Student: I have two sequences to start from, a target and a small two-helix binder.
The target, a SixA phosphatase family protein from Hyphomicrobium: MLTLSLLRHAKSSWANPELDDHERPLAKRGVRAIPAVAKFIRQEKLRPDLVLCSDAMRTRATLALLLAELGPPTPRVIYDPDLYLAAPGAIRSALAKLNDTATHVLVVGHNPGLHALALELVGEADRKLLAAMAQEFPTAAYAVFSFDVASWKDVKSASGHLEHFTTPRRLGT
The starting binder: QENEEDEEEELLRFYNRFERYAAFFIRRAENNDGSDPEAYRKFMRLFERLDDRYEEFVEEKGLDDDDEDEDQ

Co-folded model of the target and the binder:
């Protein structure tokens, strides 16, 4: 069984229009949301073995803050420029290329590709949980899927069980 | 009181239309022979900016409700 977690970066700042989009930092409200997501991960025992993270400033910063809140043990991290504003196919390609023993992979990325991927993967879900995820995938939204396969290349559309979906609002922030 | 449910429905319809528009561009990018990758990424940057403004709108509605409750 493999576990896939999807995390959209925390809220980012538009305050400096001179920055390239790739370099936009987190907003203060975004930073404040991360401890609640980390608490949820700890409580549900959802620590990843491996992280695939877009190389944008906002995804890197989200991950750095998340890992600081989680504390050791620290997963291995791969920063992948192909995940920056990636469509679902690029994210699936990155997963399929994993020749790795990691059984829980966290992807830190961007919408709309991350939201679209989450919806593509659902095969089985609680109806209310799926409805909540279908309505929105806001900044710092967090979804967890399980797949009854042995290899990441065998993860297919409509084959995941949606185990968790939460957002900063659902966590009370 | 019925207006709160109507507002939630309108926000949901707005968000769903926006997501469906994005889904159209994703499908074109993934199925495409001839799609412009720069055009796709330009749209995705615009999408993220608009999506961020939608989140701010939703948050401001919550704050407005909290402020009104202080008169209780």
């Amino acid at each position: 069984m493999l576990t896939l977690s999807l995390l959209r970066h925390a809220k980012s700042s538009w305050a400096n229009p001179e920055l390239d989009d790739h370099e936009r930092p987190l907003a203060k409200r975004g930073v404040r949301a991360i401890p609640a997501v980390a608490k949820f991960i700890r409580q549900e025992k959802l620590r990843p073995d491996l992280v695939l993270c877009s190389d944008a400033m906002r995804t890197r910063a989200t991950l750095a803050l998340l890992l600081a809140e989680l504390g050791p043990p620290t997963p291995r991290v791969i920063y992948d420029p192909d995940l920056y504003l990636a469509a679902p196919g690029a994210i699936r390609s990155a997963l399929a290329k994993l020749n790795d023993t990691a059984t829980h992979v966290l992807v830190v990325g961007h919408n709309p590709g991350l939201h679209a991927l989450a919806l593509e993967l659902v095969g089985e879900a609680d109806r209310k949980l799926l409805a909540a995820m279908a309505q929105e995938f806001p900044t710092a939204a967090y979804a967890v899927f399980s797949f009854d396969v042995a290899s990441w290349k065998d993860v297919k559309s409509a084959s995941g069980h949606l185990e968790h979906f939460t957002t900063p609002r659902r966590l009370g922030t | 009181q019925e207006n709160e449910e109507d507002e939630e429905e309108e926000l949901l319809r707005f968000y769903n239309r926006f997501e469906r528009y994005a889904a159209f561009f994703i499908r074109r990018a993934e199925n495409n022979d001839g799609s412009d990758p720069e055009a796709y990424r330009k749209f995705m940057r615009l999408f993220e900016r608009l999506d961020d403004r939608y989140e701010e709108f939703v948050e401001e509605k919550g704050l407005d409700d909290d402020d009104e409750d202080e008169d209780q």
How does the starting design sit on the target?

Tutor: The model gives no placement worth trusting, so I can't say which binder residue meets which target residue. What can be described is the binder itself: two helices joined by a loop, with many acidic residues, especially towards the ends. Everything we discuss, structures and binding outcomes alike, is computed from predicted interfaces, and none of it has been measured.

Student: The first candidate carries one mutation, asparagine in place of Lys61, near the end of the binder's second helix. What does Lys61 do beforehand?

Tutor: Nothing we can name, because the starting pose is unreliable. The mutation is predicted to be harmless, with binding about the same, and the starting design stays the incumbent. Asn61 comes without a dependable pose too. The swap removes a positive charge, but no contacts are available to show whether that charge matters.

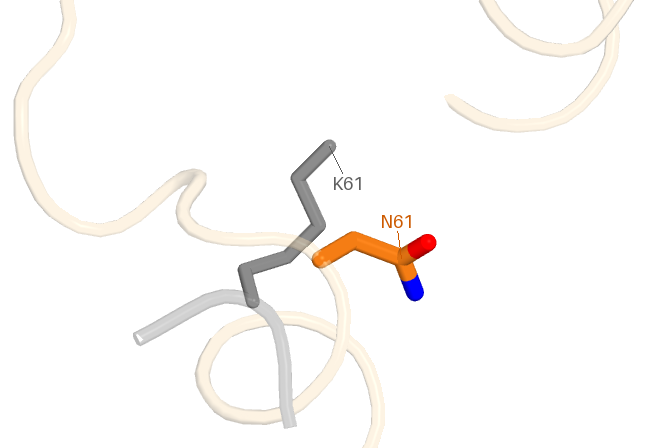
Asparagine in place of Lys61, with the old side chain in gray, the new one in orange and target residues in blue, though none is close enough to be drawn. Throughout, dashed lines are the polar contacts of just the one model drawn; the description keeps to bonds found in a majority of the models.

Student: Next is glutamine in place of Glu48, in the middle of the second helix. Does the glutamate have a known partner?

Tutor: Not a known one, since the incumbent still lacks a reliable pose. This candidate is predicted to bind more tightly, and it becomes the incumbent. Gln48 now lies against the target's Trp14 and Leu85, and hydrogen-bonds to the side chain of Arg58 and the backbone of Asn111. A likely reason is that a neutral amide can both give and accept hydrogen bonds, which suits a spot with mixed partners.

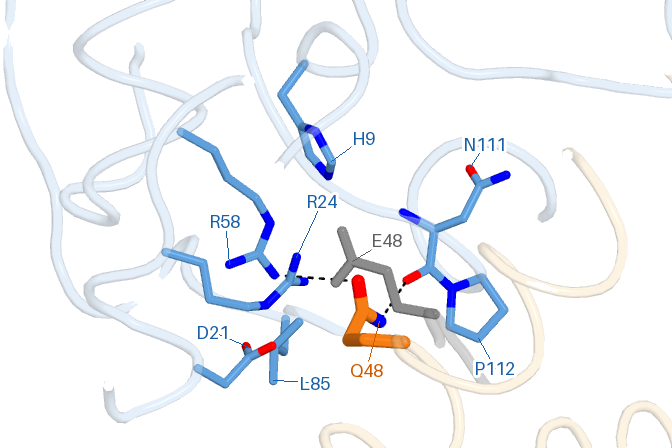
Glutamine in place of Glu48, drawn with target residues His9, Asp21, Arg24, Arg58, Leu85, Asn111 and Pro112.

Student: The third candidate has three mutations: glutamine in place of Glu19 and histidine in place of Ala29, both in the first helix, and alanine in place of Asp65, in the tail. What do the old residues touch?

Tutor: None of them has a lasting contact with the target. Together, the three are predicted to be advantageous, and all are carried forward in the new incumbent. Yet Gln19 and Ala65 still meet nothing, and His29 only grazes the target's Ala87. The contacts don't explain the gain, and no single mutation can be credited with it.

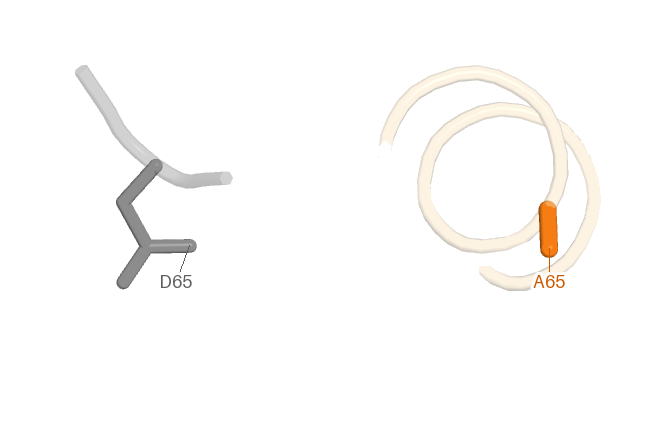
Alanine in place of Asp65, with the old binder laid onto the new pose and no target residue close enough to be drawn.

Student: Now methionine replaces Glu30 in the first helix, while glutamine replaces Arg49 and aspartate replaces Glu56 in the second. What is at stake?

Tutor: Glu30 rests on the target's Ala87 and hydrogen-bonds to the backbone of Gly89, although it also sits near Glu120, a like charge. Arg49 lies against Trp14. Glu56 pairs its charge with Lys11. The combination is predicted to be severely damaging, so the incumbent stays. The new model has no dependable pose, leaving no replacement contacts to read. Methionine cannot make glutamate's side-chain hydrogen bond to Gly89, which may contribute, but the three mutations can't be separated.

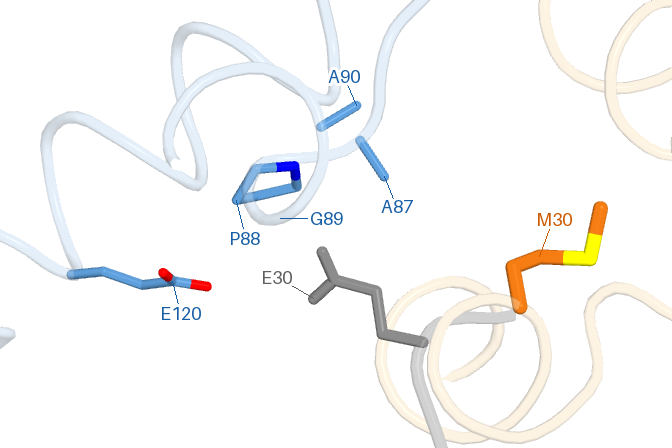
Methionine in place of Glu30, laid onto the earlier design's pose, with target residues Ala87, Pro88, Gly89, Ala90 and Glu120.

Student: The following candidate changes only Tyr40, at the start of the second helix, to leucine. What does the tyrosine contribute?

Tutor: It sits against the target's Ala87 and hydrogen-bonds to the backbone of Leu85 and Ala87. With leucine there, the design is predicted to bind far more weakly, and the incumbent is kept. No trustworthy pose remains for Leu40. Leucine is greasy enough to touch an alanine but has no hydroxyl, so the lost hydrogen bonds are a plausible cause.

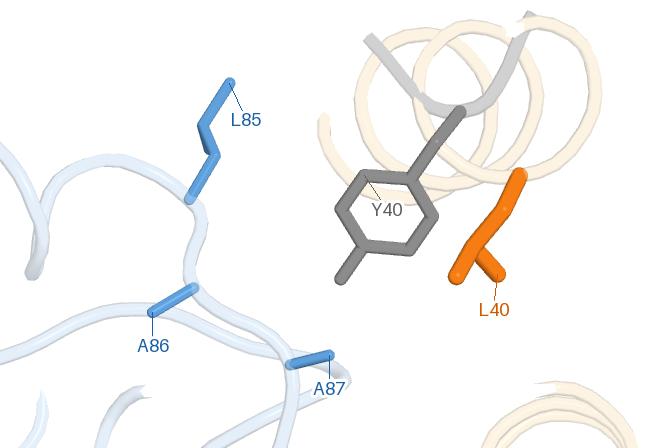
Leucine in place of Tyr40, with target residues Leu85, Ala86 and Ala87.

Student: Then come two mutations in the second helix, tryptophan in place of Asp52 and tyrosine in place of Glu55. What are the acids doing?

Tutor: Asp52 forms a salt bridge with the target's Lys11, and both hydrogen-bonds to Trp14 and lies against it. Glu55 packs by Thr139 and hydrogen-bonds to its side chain and backbone. The pair is predicted to be harmful, and the incumbent doesn't change. Trp52 still covers Trp14 but loses the charge pairing with Lys11. Tyr55 turns to a hydrogen bond with Glu136 and contact with Pro138. Swapping acids for large aromatics seems to cost more polar pairing than it returns, though the two effects can't be told apart.

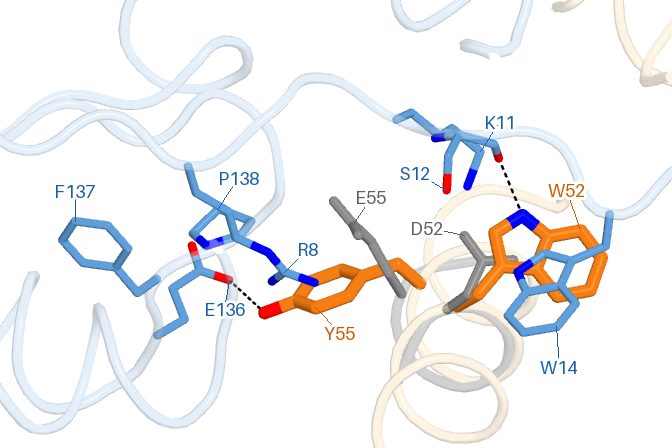
Tryptophan in place of Asp52 and tyrosine in place of Glu55, with target residues Arg8, Lys11, Ser12, Trp14, Glu136, Phe137 and Pro138.

Student: A candidate with four mutations follows: leucine in place of Ile26 and of Glu30, lysine in place of Arg45, and glutamate in place of Asp51. Where do those residues sit?

Tutor: In the first helix, Ile26 nestles against the target's Pro88 and Pro112, and Glu30 has the Ala87 and Gly89 contacts described earlier. In the second, Arg45 lies on Asp21, and Asp51 forms a salt bridge with Arg8. Binding is predicted to be far weaker, and the incumbent holds. The interface can no longer be placed with confidence. Three of the swaps keep the general character of the side chain; leucine at 30 does not, since it discards a charge and a hydrogen-bonding group. That makes it a suspect, not a proven culprit.

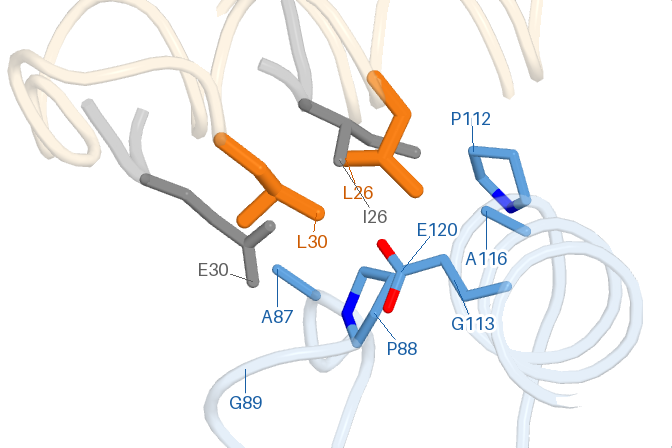
Leucine in place of Ile26 and of Glu30, with target residues Ala87, Pro88, Gly89, Pro112, Gly113, Ala116 and Glu120.

Student: What about glutamine in place of Glu59, late in the second helix?

Tutor: Glu59 makes a salt bridge with the target's Arg29. The mutation is predicted to be tolerated, with no real change in binding, and the incumbent remains. Gln59 keeps hold of Arg29 through a hydrogen bond, while Tyr40 loses its bond to the backbone of Leu85. Perhaps a polar link to Arg29 is sufficient here, even without the full charge.

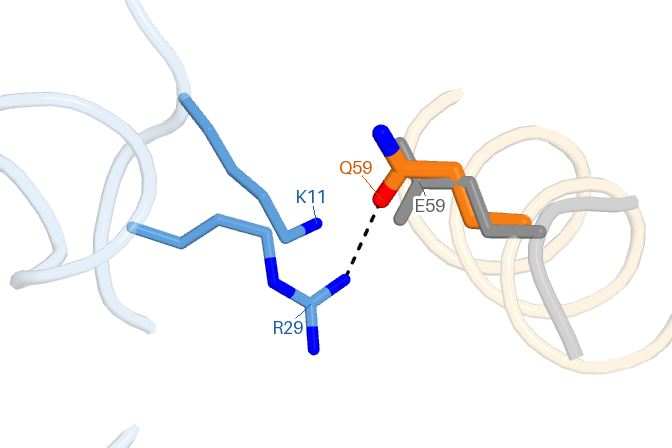
Glutamine in place of Glu59, with target residues Lys11 and Arg29.

Student: Next, lysine replaces Arg49 and proline replaces Glu56, both in the second helix. What do they have to preserve?

Tutor: Arg49 covers the target's Trp14, and Glu56 has its salt bridge and packing with Lys11. This candidate is predicted to be badly damaging, so it is set aside. No reliable pose survives. Proline is a poor fit inside a helix and carries no charge for Lys11, so it is the likelier cause, but lysine at 49 was not tested alone.

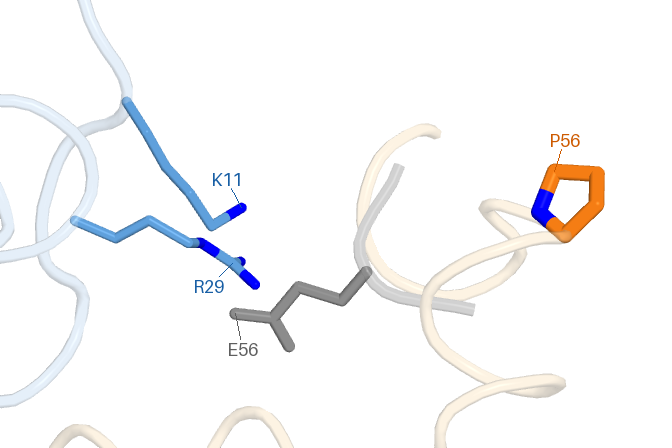
Proline in place of Glu56, laid onto the earlier design's pose, with target residues Lys11 and Arg29.

Student: Three more in the second helix: phenylalanine in place of Met44, lysine in place of Gln48, and glutamine in place of Glu55. What does the incumbent have there?

Tutor: Met44 fits against the target's Leu85 and Pro112. Gln48 contacts Trp14 and Leu85 and hydrogen-bonds to Arg58 and the Asn111 backbone, while Glu55 holds Thr139. Together the mutations are predicted to weaken binding greatly, and the incumbent stands. The new side chains have no dependable placement. Lysine would bring a positive charge near Arg58, a reasonable concern, but the bundle hides each mutation's share.

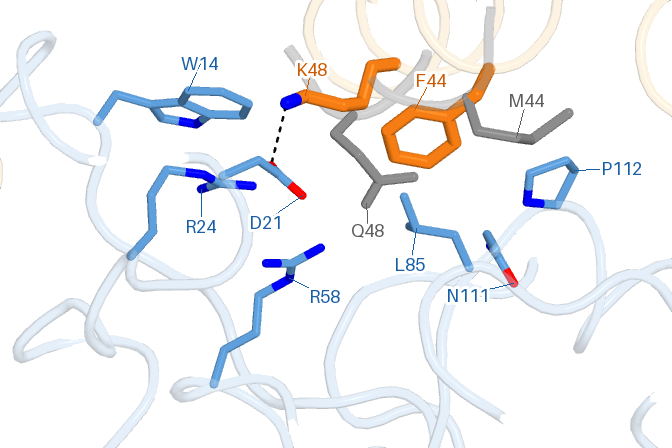
Phenylalanine in place of Met44 and lysine in place of Gln48, with target residues Trp14, Asp21, Arg24, Arg58, Leu85, Asn111 and Pro112.

Student: Now serine replaces Ile26, lysine replaces Gln48, valine replaces Asp52 and aspartate replaces Glu59. What do the originals touch?

Tutor: Ile26 meets the target's Pro88 and Pro112; Gln48 has the contacts just listed; Asp52 engages Lys11 and Trp14; Glu59 pairs with Arg29. A large loss is predicted, and the incumbent is retained. Again, no contacts can be read from the new pose. Serine gives up greasy surface and valine gives up a charge, so either could hurt, as could Lys48 near Arg58.

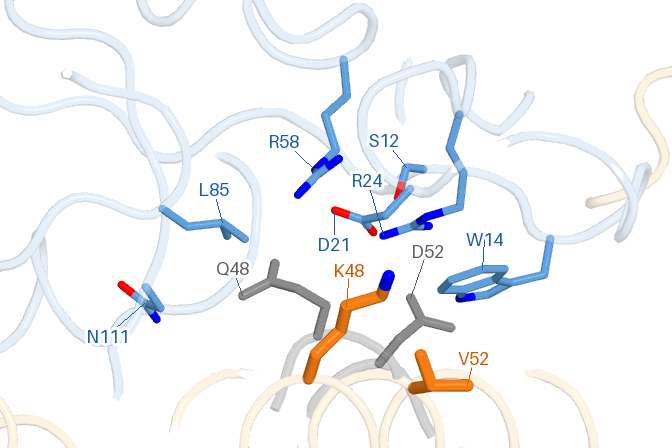
Lysine in place of Gln48 and valine in place of Asp52, with target residues Ser12, Trp14, Asp21, Arg24, Arg58, Leu85 and Asn111.

Student: The next candidate puts methionine in place of Ile26 and glutamine in place of Arg45. What are the old contacts?

Tutor: Ile26 sits on the target's Pro88 and Pro112, and Arg45 on Asp21. The pair is predicted to be helpful, and both mutations enter the new incumbent. Met26 keeps both prolines and adds Ala87. Gln45 stays on Asp21 and gains a hydrogen bond to Tyr84, which the binder's Arg41 now touches as well. Methionine's longer, flexible side chain may explain the wider greasy contact, but the gain belongs to the pair.

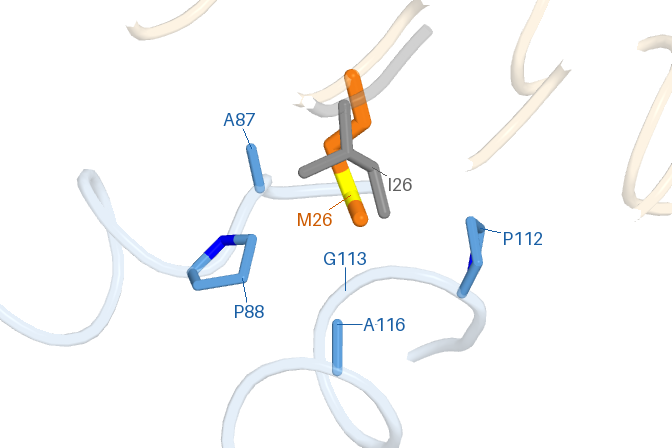
Methionine in place of Ile26, with target residues Ala87, Pro88, Pro112, Gly113 and Ala116.

Student: Four mutations this time: alanine in place of Ser35 in the loop, then glutamate in place of Arg41, arginine in place of Lys42 and aspartate in place of Glu56 in the second helix. Which of the old residues matter?

Tutor: Arg41 leans on the target's Tyr84, and Glu56 is now only lightly in touch with Lys11 and Arg29. Ser35 and Lys42 have no lasting contact. The set is predicted to be beneficial, and it becomes the incumbent. Glu41 still rests on Tyr84, Ala35 and Arg42 remain uninvolved, and Asp56 forms salt bridges with both Lys11 and Arg29. Those opposite charges are the clearest candidate for the gain, without proving it. Asp56 also appeared in an earlier failed bundle, so that failure need not be its fault.

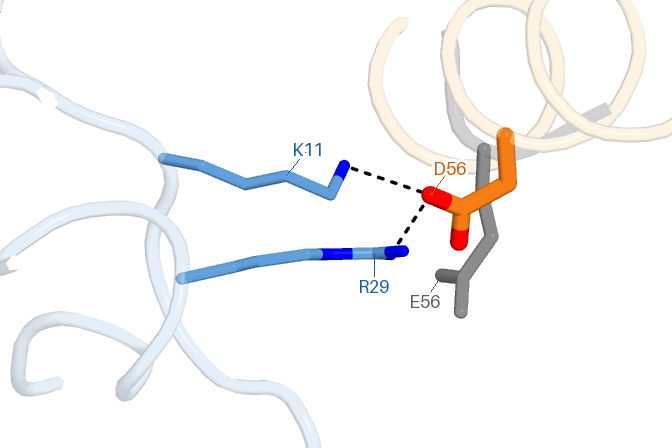
Aspartate in place of Glu56, with target residues Lys11 and Arg29.

Student: Then histidine replaces Met26, lysine replaces Arg49 and methionine replaces Asp51. What does the incumbent stand to lose?

Tutor: Met26 covers the target's Ala87, Pro88, Pro112 and Gly113; Arg49 lies on Trp14; Asp51 has its salt bridge with Arg8. The candidate is predicted to bind far more weakly, so the incumbent stays. Here the pose can be read: His26 keeps all but Gly113, Lys49 still covers Trp14, and Met51 touches nothing steadily. Asp52 and Glu55 pick up Arg8, but contacts from Tyr40, Phe47 and Gln48 are lost. An uncharged side chain at 51 can't pair with Arg8, which may be part of the cost.

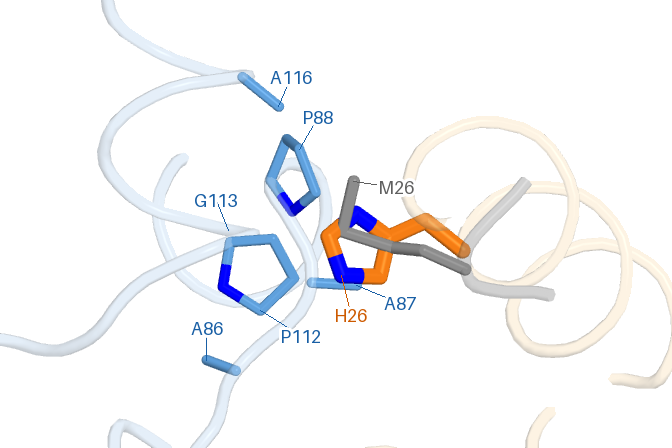
Histidine in place of Met26, with target residues Ala86, Ala87, Pro88, Pro112, Gly113 and Ala116.

Student: And histidine in place of Glu55, on its own?

Tutor: Glu55 packs against the target's Pro138 and Thr139 and hydrogen-bonds to Thr139. The change is predicted to be detrimental, and the incumbent is kept. His55 makes only slight contact with Glu136 and Pro138. Ala22 gains contact with Pro112, but Gln48 loses its hydrogen bond to Arg58. The missing bond to Thr139 is a sensible explanation.

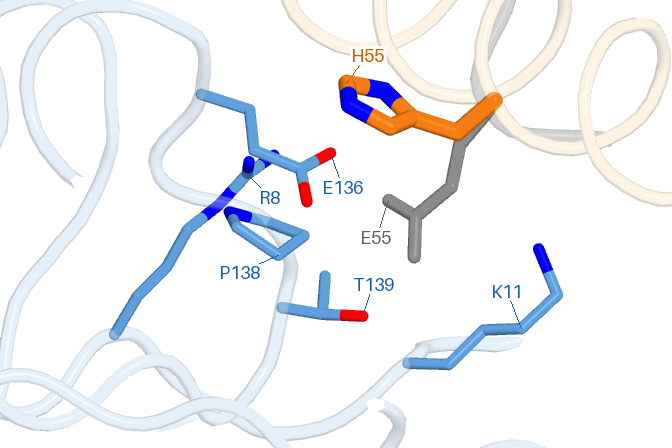
Histidine in place of Glu55, with target residues Arg8, Lys11, Glu136, Pro138 and Thr139.

Student: Next, lysine replaces Asn16 and valine replaces Phe25 in the first helix, and alanine replaces Asp66 in the tail. Do the originals reach the target?

Tutor: Not in any lasting way. The three together are predicted to be favorable, and they join the incumbent. Lys16 just reaches the target's Gln135, while Val25 and Ala66 stay clear. Tyr40 even loses its hydrogen bonds to the backbone of Leu85 and Ala87, so the contacts leave the improvement unexplained.

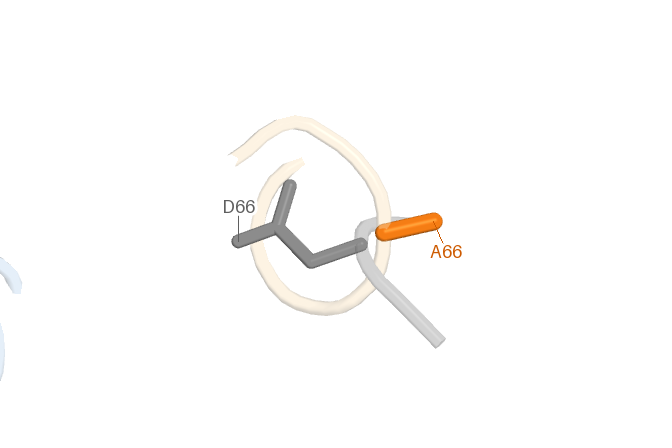
Alanine in place of Asp66, with no target residue close enough to be drawn.

Student: That is the last candidate. Which design is best overall?

Tutor: The incumbent we have just reached. It is predicted to bind far better than the start, with a confidently modelled interface.
The final binder: QENEEDEEEELLRFYKRFQRYAAFVMRRHENNDGADPEAYERFMQLFQRLDDRYEDFVEEKGLDAADEDEDQ

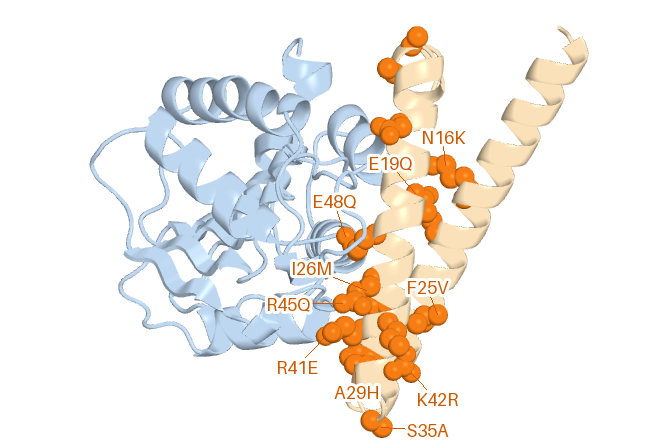
The whole final complex, with the target in pale blue, the binder in pale orange and the side chains that differ from the start as orange spheres.

Student: So what does this target want from a binder?

Tutor: The predictions favor a second helix that carries most of the interface. Acids suit the positions facing the target's basic residues: Asp51 for Arg8, Asp52 for Lys11, and Asp56 for Lys11 and Arg29. Position 59 accepts glutamate or glutamine. Glu55 is worth keeping for Thr139, since histidine alone does worse there.

Between these, neutral Gln48 suits the mixed surface around Trp14, Leu85, Arg58 and Asn111. Gln45 serves Asp21 and Tyr84, and Arg49 covers Trp14. Greasy side chains belong at 26, 44 and 47, where methionine, methionine and phenylalanine meet Pro112 and its neighbors.

In the first helix, Glu30 looks worth keeping for Gly89 despite Glu120 nearby. Tyr40 should also stay: leucine is predicted to be very damaging, although the final model lacks the tyrosine's earlier hydrogen bonds, so its role is unsettled.

Avoid proline within the second helix, lysine at 48, and uncharged replacements for the acids at 51 and 52. Most of those warnings come from combined mutations, so they are cautions rather than settled rules.